# Nanobody edits against a lactococcin 972 family bacteriocin

The target was a lactococcin 972 family bacteriocin from Bifidobacterium callitrichos, or possibly one domain of it. Its site spanned strands and loops bearing both hydrophobic and charged side chains. All structures and binding outcomes described here were computed, not measured.

Target sequence: MKHNLRKTICGAFLAVGVTVGGAMLPSAAMAVATVYDPYGRGEYTLEYAKANPGFKAQHQRKGYDDLGFGVWRYGRWEANGVRSWADVTGLHSANTFTAAFGRVS

Starting binder, a 115-residue nanobody (VHH): QVQLVESGGGLVQAGGSLRLSCAASGFILYDGSIAWYRQAPGKEREWVAAIAILSDETKYADSVKGRFTISRDNAKNTVYLQMNSLKPEDTAVYYCYVKTYDTYWGQGTQVTVSA

Predicted complex (target, then binder):
Amino acid sequence: MKHNLRKTICGAFLAVGVTVGGAMLPSAAMAVATVYDPYGRGEYTLEYAKANPGFKAQHQRKGYDDLGFGVWRYGRWEANGVRSWADVTGLHSANTFTAAFGRVS
Amino acid sequence: QVQLVESGGGLVQAGGSLRLSCAASGFILYDGSIAWYRQAPGKEREWVAAIAILSDETKYADSVKGRFTISRDNAKNTVYLQMNSLKPEDTAVYYCYVKTYDTYWGQGTQVTVSA
């Protein structure tokens, strides 16, 4: 991360709402949060997941397709030093996100 | 490589039934949707029915609700369209559609409903 930036982030306002860990946050004025894994394995935001040393992470993000179905996208599993990101191209209202974490063997 | 193969089309009298199948192969199934579209001569392709890959939630066009049923057999990687109470206006080429990261279409199967 760069100096000084980041207070949370992301576009200061997302369209309707942001959902964290499968739960939806109130829509208005919510900034995209950084969620820290309570077991210390890493962190994730709307845009990516990042593992701490010794772990790997997979970003997971849900949007809606043109038929109105909820669709989950999954990033690659990435070890410490590389961000995992789910490609939500072609989805609408992709404001729900979470991550999975594992140990690097 | 991904392949979608439709079958089950044919000629049927009004009031009859057909079951279309769409067998998928060469897929790693990511989340997305599977659908049937149809196109009658001189008309635009239109959506008919759809099912979500992970949730199995279904949706239908108003023109087919109560007459058509979409379903899946996950063990065979096959999606079905049961078409009952068929009408001449259901006459069309029916296309299987899968959307995940990419969009895939089948080659189509002809359904003809005679009066």

Numbering ran sequentially along each chain, not by an antibody scheme. Of the binder's three recognition loops, CDR1 initially met target Asp65, Phe69, Val71 and Trp72, CDR2 gathered around target Phe69, and CDR3 reached target Arg73 and Asp87. Each mutant was made from the baseline, the best design so far, and compared with it.

## CDR1 and the surface around target Phe69

The first mutant was Ser33Leu + Ile51Leu. Binder Ser33 had hydrogen-bonded to target Asp65 and rested against Phe69, which binder Ile51 only grazed. With these edits, the binder ended up far weaker in prediction. It could not be placed reliably, plausibly because leucine offered the aspartate no hydrogen bond.

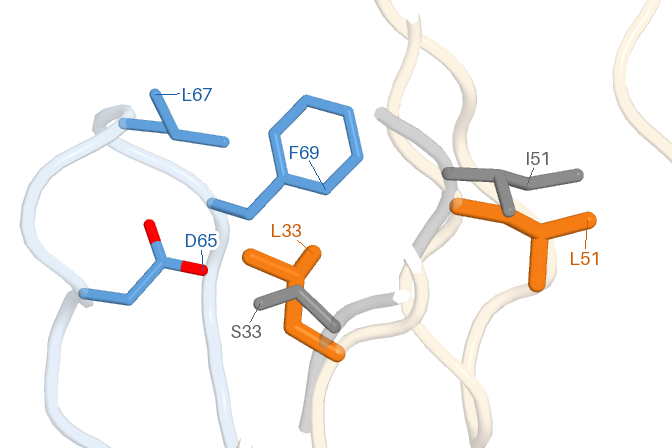
Ser33Leu + Ile51Leu near target Asp65, Leu67 and Phe69, with old side chains gray, new ones orange and target residues blue. Only one of the repeated predictions is pictured each time, with dashes for its possible hydrogen bonds; the text counts only contacts that most of the models share.

Asp31Asn + Ala35Leu changed an aspartate that touched target Val71 and hydrogen-bonded to the Trp72 backbone, and an alanine that skimmed target Leu67. The pair appeared highly detrimental to predicted binding. No dependable model emerged, but leucine may have been too large for position 35.

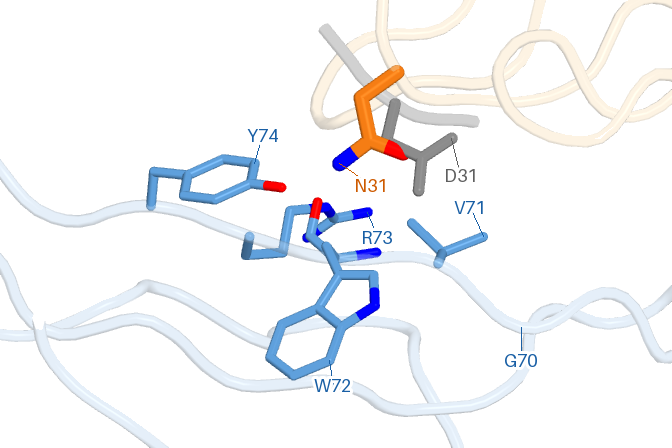
Asp31Asn beside target Val71, Trp72 and Arg73.

Ala35Val + Ala52Trp enlarged two alanines, the first just reaching target Leu67 and the second lying against target Phe69. This mutant was predicted to engage the target far less strongly than the baseline. Its contacts were uncertain, though crowding was a reasonable explanation.

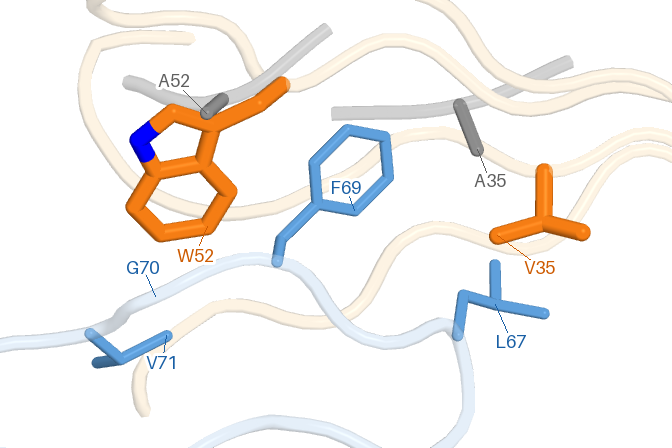
Ala35Val + Ala52Trp near target Leu67, Phe69 and Val71.

Asp31Tyr + Asp102Ser replaced the aspartate beside target Val71 and Trp72, and another with no lasting target contact. The swap left a weaker predicted binder. It had no well-defined placement, and loss of the hydrogen bond to target Trp72 may have contributed.

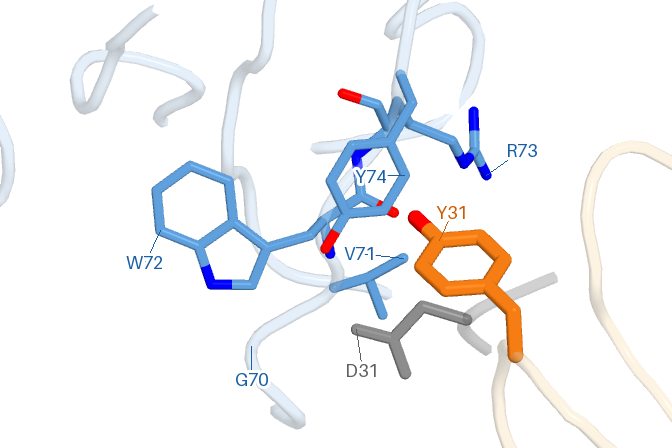
Asp31Tyr beside target Val71, Trp72 and Arg73.

Asp31Arg + Ala50Lys altered the same Asp31 and an alanine touching target Phe69. The edits appeared very harmful to modelled binding. The complex was unresolved, but a long, charged lysine probably suited the space beside the aromatic ring poorly.

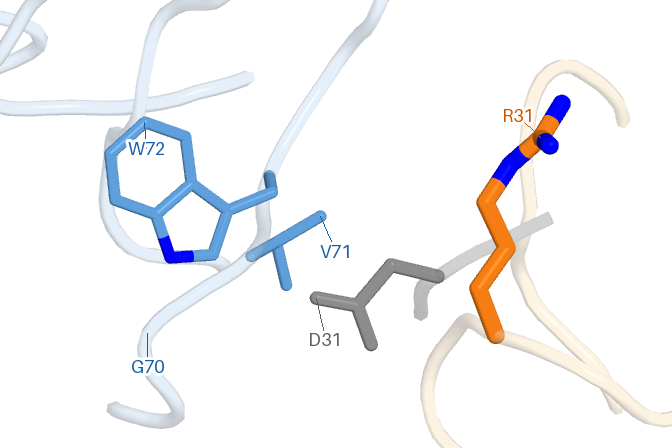
Asp31Arg beside target Gly70, Val71 and Trp72.

## CDR3 and target Asp66, Leu67 and Arg73

Glu57Val + Lys99Thr, still made on the starting design, replaced a glutamate lying against target Phe69 and a lysine without a steady partner. The mutant engaged the target more strongly in prediction and became the baseline. Val57 kept the Phe69 contact, while Thr99 settled against target Asp65 and Leu67. Binder Ala35 and Tyr37 also closed on Leu67, and binder Tyr97 hydrogen-bonded to target Asp66. Meanwhile, binder Asp31 left target Val71 and Trp72, and binder Trp47 left Leu67. The shorter threonine may have allowed a closer fit, although neither edit was tested alone.

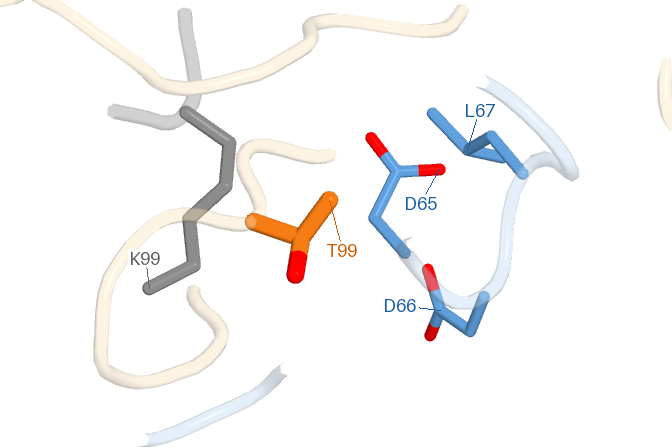
Lys99Thr with target Asp65, Asp66 and Leu67.

Thr99Lys + Thr100Tyr changed the threonine touching target Asp65 and Leu67, and its neighbour, whose backbone hydrogen-bonded to target Arg73. The binder ended up with much weaker predicted binding. No trustworthy arrangement was found, perhaps because two large side chains obstructed the approach of CDR3.

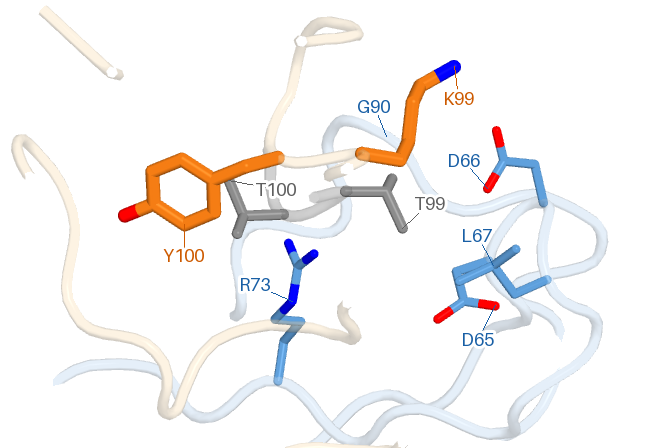
Thr99Lys + Thr100Tyr near target Asp65, Leu67 and Arg73.

In Leu54Thr + Thr103Glu, the leucine had lacked a persistent contact and the threonine had brushed target Asp66. The pair appeared strongly detrimental to computed binding. New contacts could not be assigned, but the glutamate might have repelled Asp66.

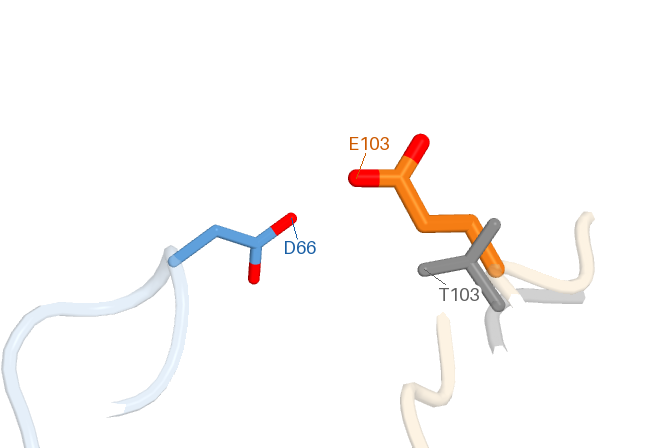
Thr103Glu beside target Asp66.

Ala35Lys + Tyr97Phe changed two residues in contact with target Leu67, the tyrosine also touching and hydrogen-bonding to target Asp66. Predicted engagement fell far below that of the baseline. The binder's position was uncertain. Either a charge beside the leucine or loss of the tyrosine hydroxyl could have been responsible.

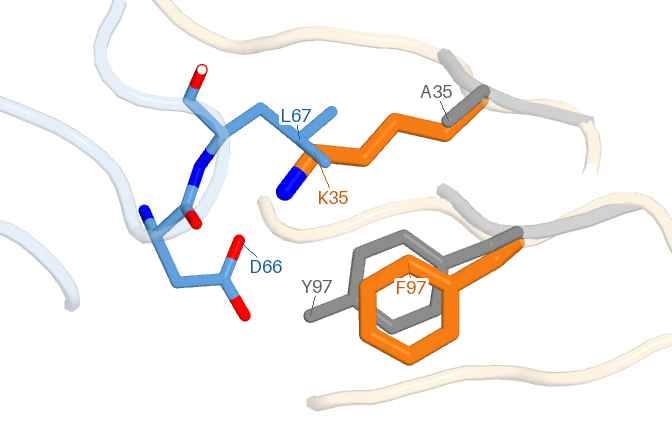
Ala35Lys + Tyr97Phe with target Asp66 and Leu67.

Tyr97Phe + Thr103Phe removed that hydroxyl again and replaced the threonine at the edge of target Asp66. The result was a far weaker predicted binder, with no reliable placement. This was consistent with a role for the hydrogen bond to Asp66, although added bulk at position 103 was another possible cause.

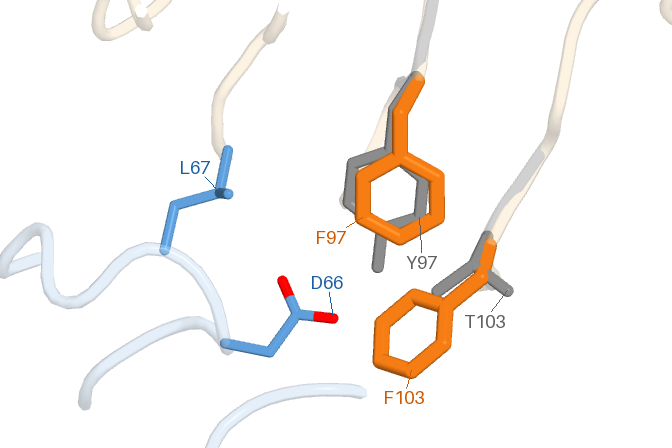
Tyr97Phe + Thr103Phe with target Asp66 and Leu67.

Tyr97Thr + Thr100Asn exchanged the tyrosine at target Asp66 and Leu67 and the threonine whose backbone met target Arg73. The edits appeared severely detrimental to predicted binding. The geometry remained unclear, but threonine was probably too short to reproduce the tyrosine's contacts.

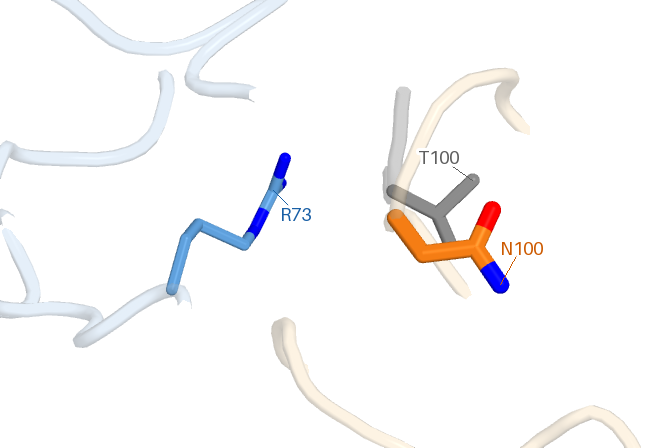
Thr100Asn beside target Arg73.

Val57Glu + Thr100Ser restored glutamate where valine touched target Phe69 and trimmed the threonine bonded to target Arg73. This mutant was predicted to engage more strongly than the baseline and replaced it. Glu57 still touched Phe69 and Ser100 kept the backbone hydrogen bond, so the contacts did not explain the gain. The baseline now carried only Lys99Thr + Thr100Ser, suggesting that Val57 had been dispensable.

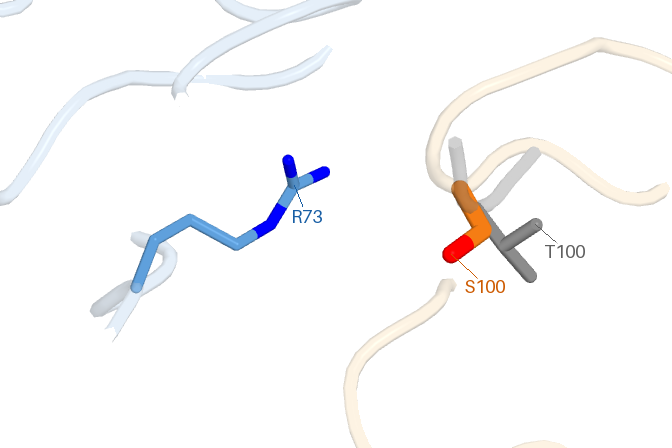
Thr100Ser beside target Arg73.

## Contacts with target Asp65, Arg73 and Asp87

Ser33Asn + Tyr101Lys changed the serine at target Asp65 and Phe69 and a tyrosine lying against target Arg73 and Asp87. With both swapped in, the modelled binder ended up far weaker. It found no clear position. Asparagine may have fitted poorly, or lysine may have been repelled by Arg73.

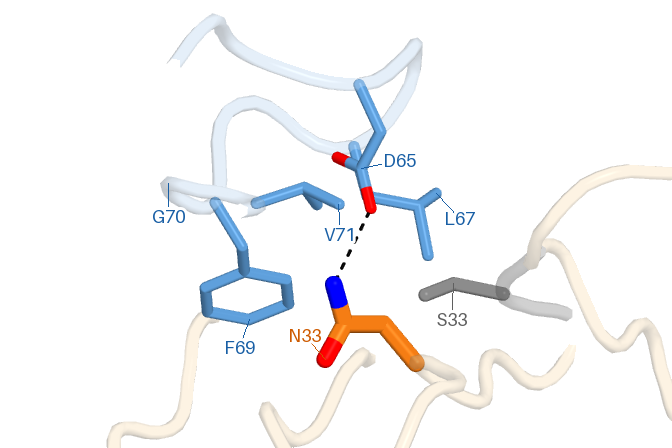
Ser33Asn near target Asp65, Leu67 and Phe69.

Asp31Leu + Ser33Ile replaced an aspartate that by then formed a salt bridge with target Arg73, and the serine bonded to target Asp65. The pair appeared highly damaging to predicted binding. No dependable complex resulted, possibly because hydrocarbon side chains could sustain neither polar interaction.

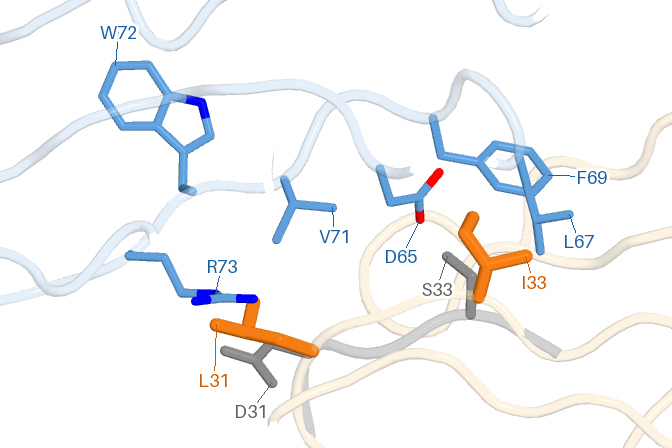
Asp31Leu + Ser33Ile near target Asp65, Phe69 and Arg73.

Ser33Pro + Tyr101Leu again altered the serine at target Asp65 and the tyrosine at target Arg73 and Asp87. The mutant was expected to engage far less strongly than the baseline, and its contacts could not be established. Every replacement of Ser33 had removed its small hydroxyl side chain, a plausible shared cause, though each came with a second edit.

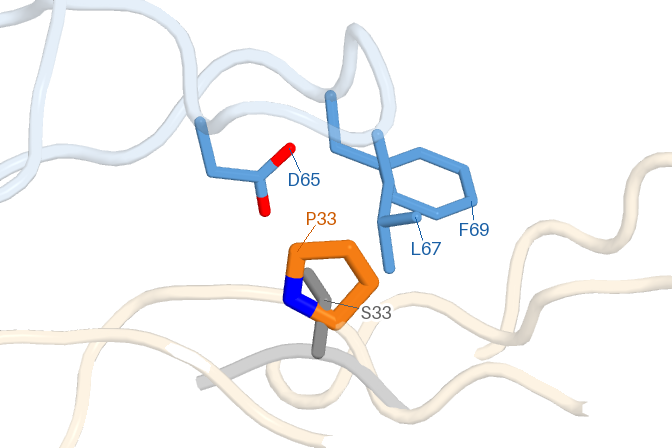
Ser33Pro near target Asp65, Leu67 and Phe69.

## The margins of CDR1 and CDR2

Ile34Ser + Ile53Ala shrank one isoleucine that lightly met target Leu67 and another with no stable contact. The binder ended up stronger in prediction, and both edits were carried forward. Ser34 remained marginal and Ala53 gained no partner. Binder Asp31 lost its salt bridge to target Arg73, and binder Tyr97 stopped pressing against target Asp66 but kept its hydrogen bond. These contacts did not account for the gain, which might have reflected altered loop shape.

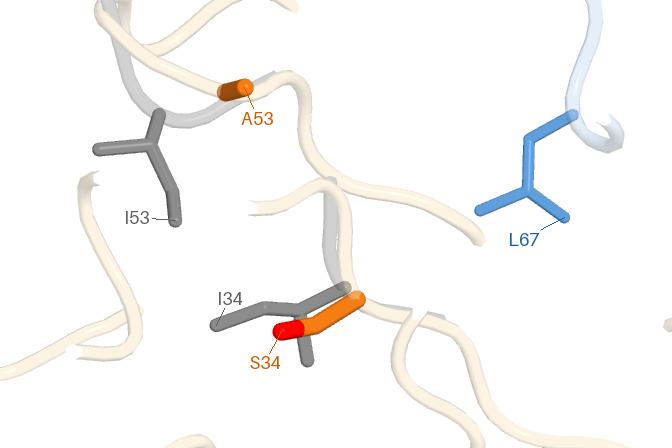
Ile34Ser + Ile53Ala with target Leu67.

Leu54Tyr + Asp56Ser changed two CDR2 residues that had no consistent contact with the target. The pair appeared beneficial to predicted binding and was kept. Neither new residue made a steady contact, leaving the improvement unexplained.

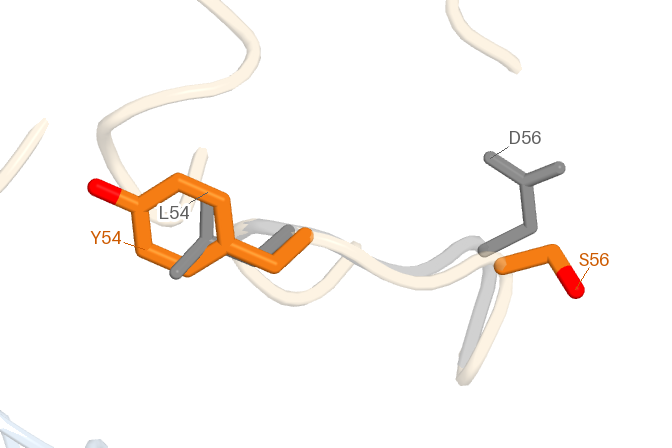
Leu54Tyr + Asp56Ser, with no target residue close enough to be drawn.

## The whole interface

The best design combined Ile34Ser + Ile53Ala + Leu54Tyr + Asp56Ser + Lys99Thr + Thr100Ser. Its predicted binding was far better than that of the starting nanobody, and its interface was modelled with confidence.

Final sequence: QVQLVESGGGLVQAGGSLRLSCAASGFILYDGSSAWYRQAPGKEREWVAAIAAYSSETKYADSVKGRFTISRDNAKNTVYLQMNSLKPEDTAVYYCYVTSYDTYWGQGTQVTVSA

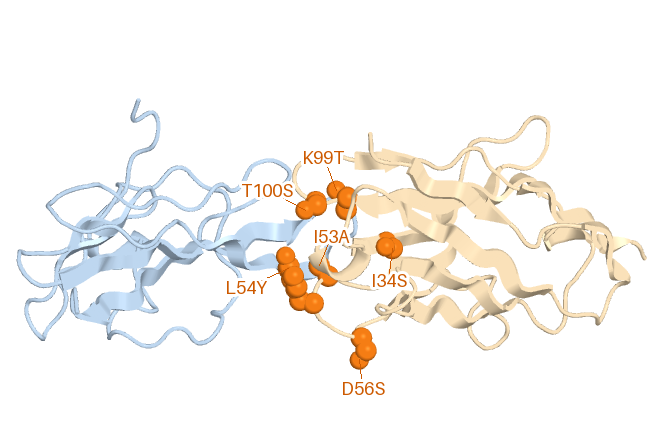
The final complex, with the target pale blue, the binder pale orange and side chains that differ from the start as orange spheres.

The predictions favored a close fit around target Leu67 and Phe69, with small alanines at binder positions 35, 50 and 52. Binder Tyr37 flanked Leu67, binder Glu57 and Lys59 lay against Phe69, and Lys59 also hydrogen-bonded to the Leu67 backbone. Hydroxyl groups suited the neighbouring aspartates, with binder Ser33 at target Asp65 and binder Tyr97 at target Asp66. In CDR3, the preferred arrangement was a compact Thr99 against target Asp65 and Leu67, a small Ser100 offering its backbone to target Arg73, and an aromatic Tyr101 against target Arg73 and Asp87.

The predictions disfavored mutants that added bulk or charge at the three alanines, enlarged positions 100 or 103, or replaced Asp31, Ser33, Tyr97 or Tyr101. They left more room for change at the margins, at binder positions 34, 53, 54 and 56. Because all edits came in pairs, these preferences for individual positions remained inferences.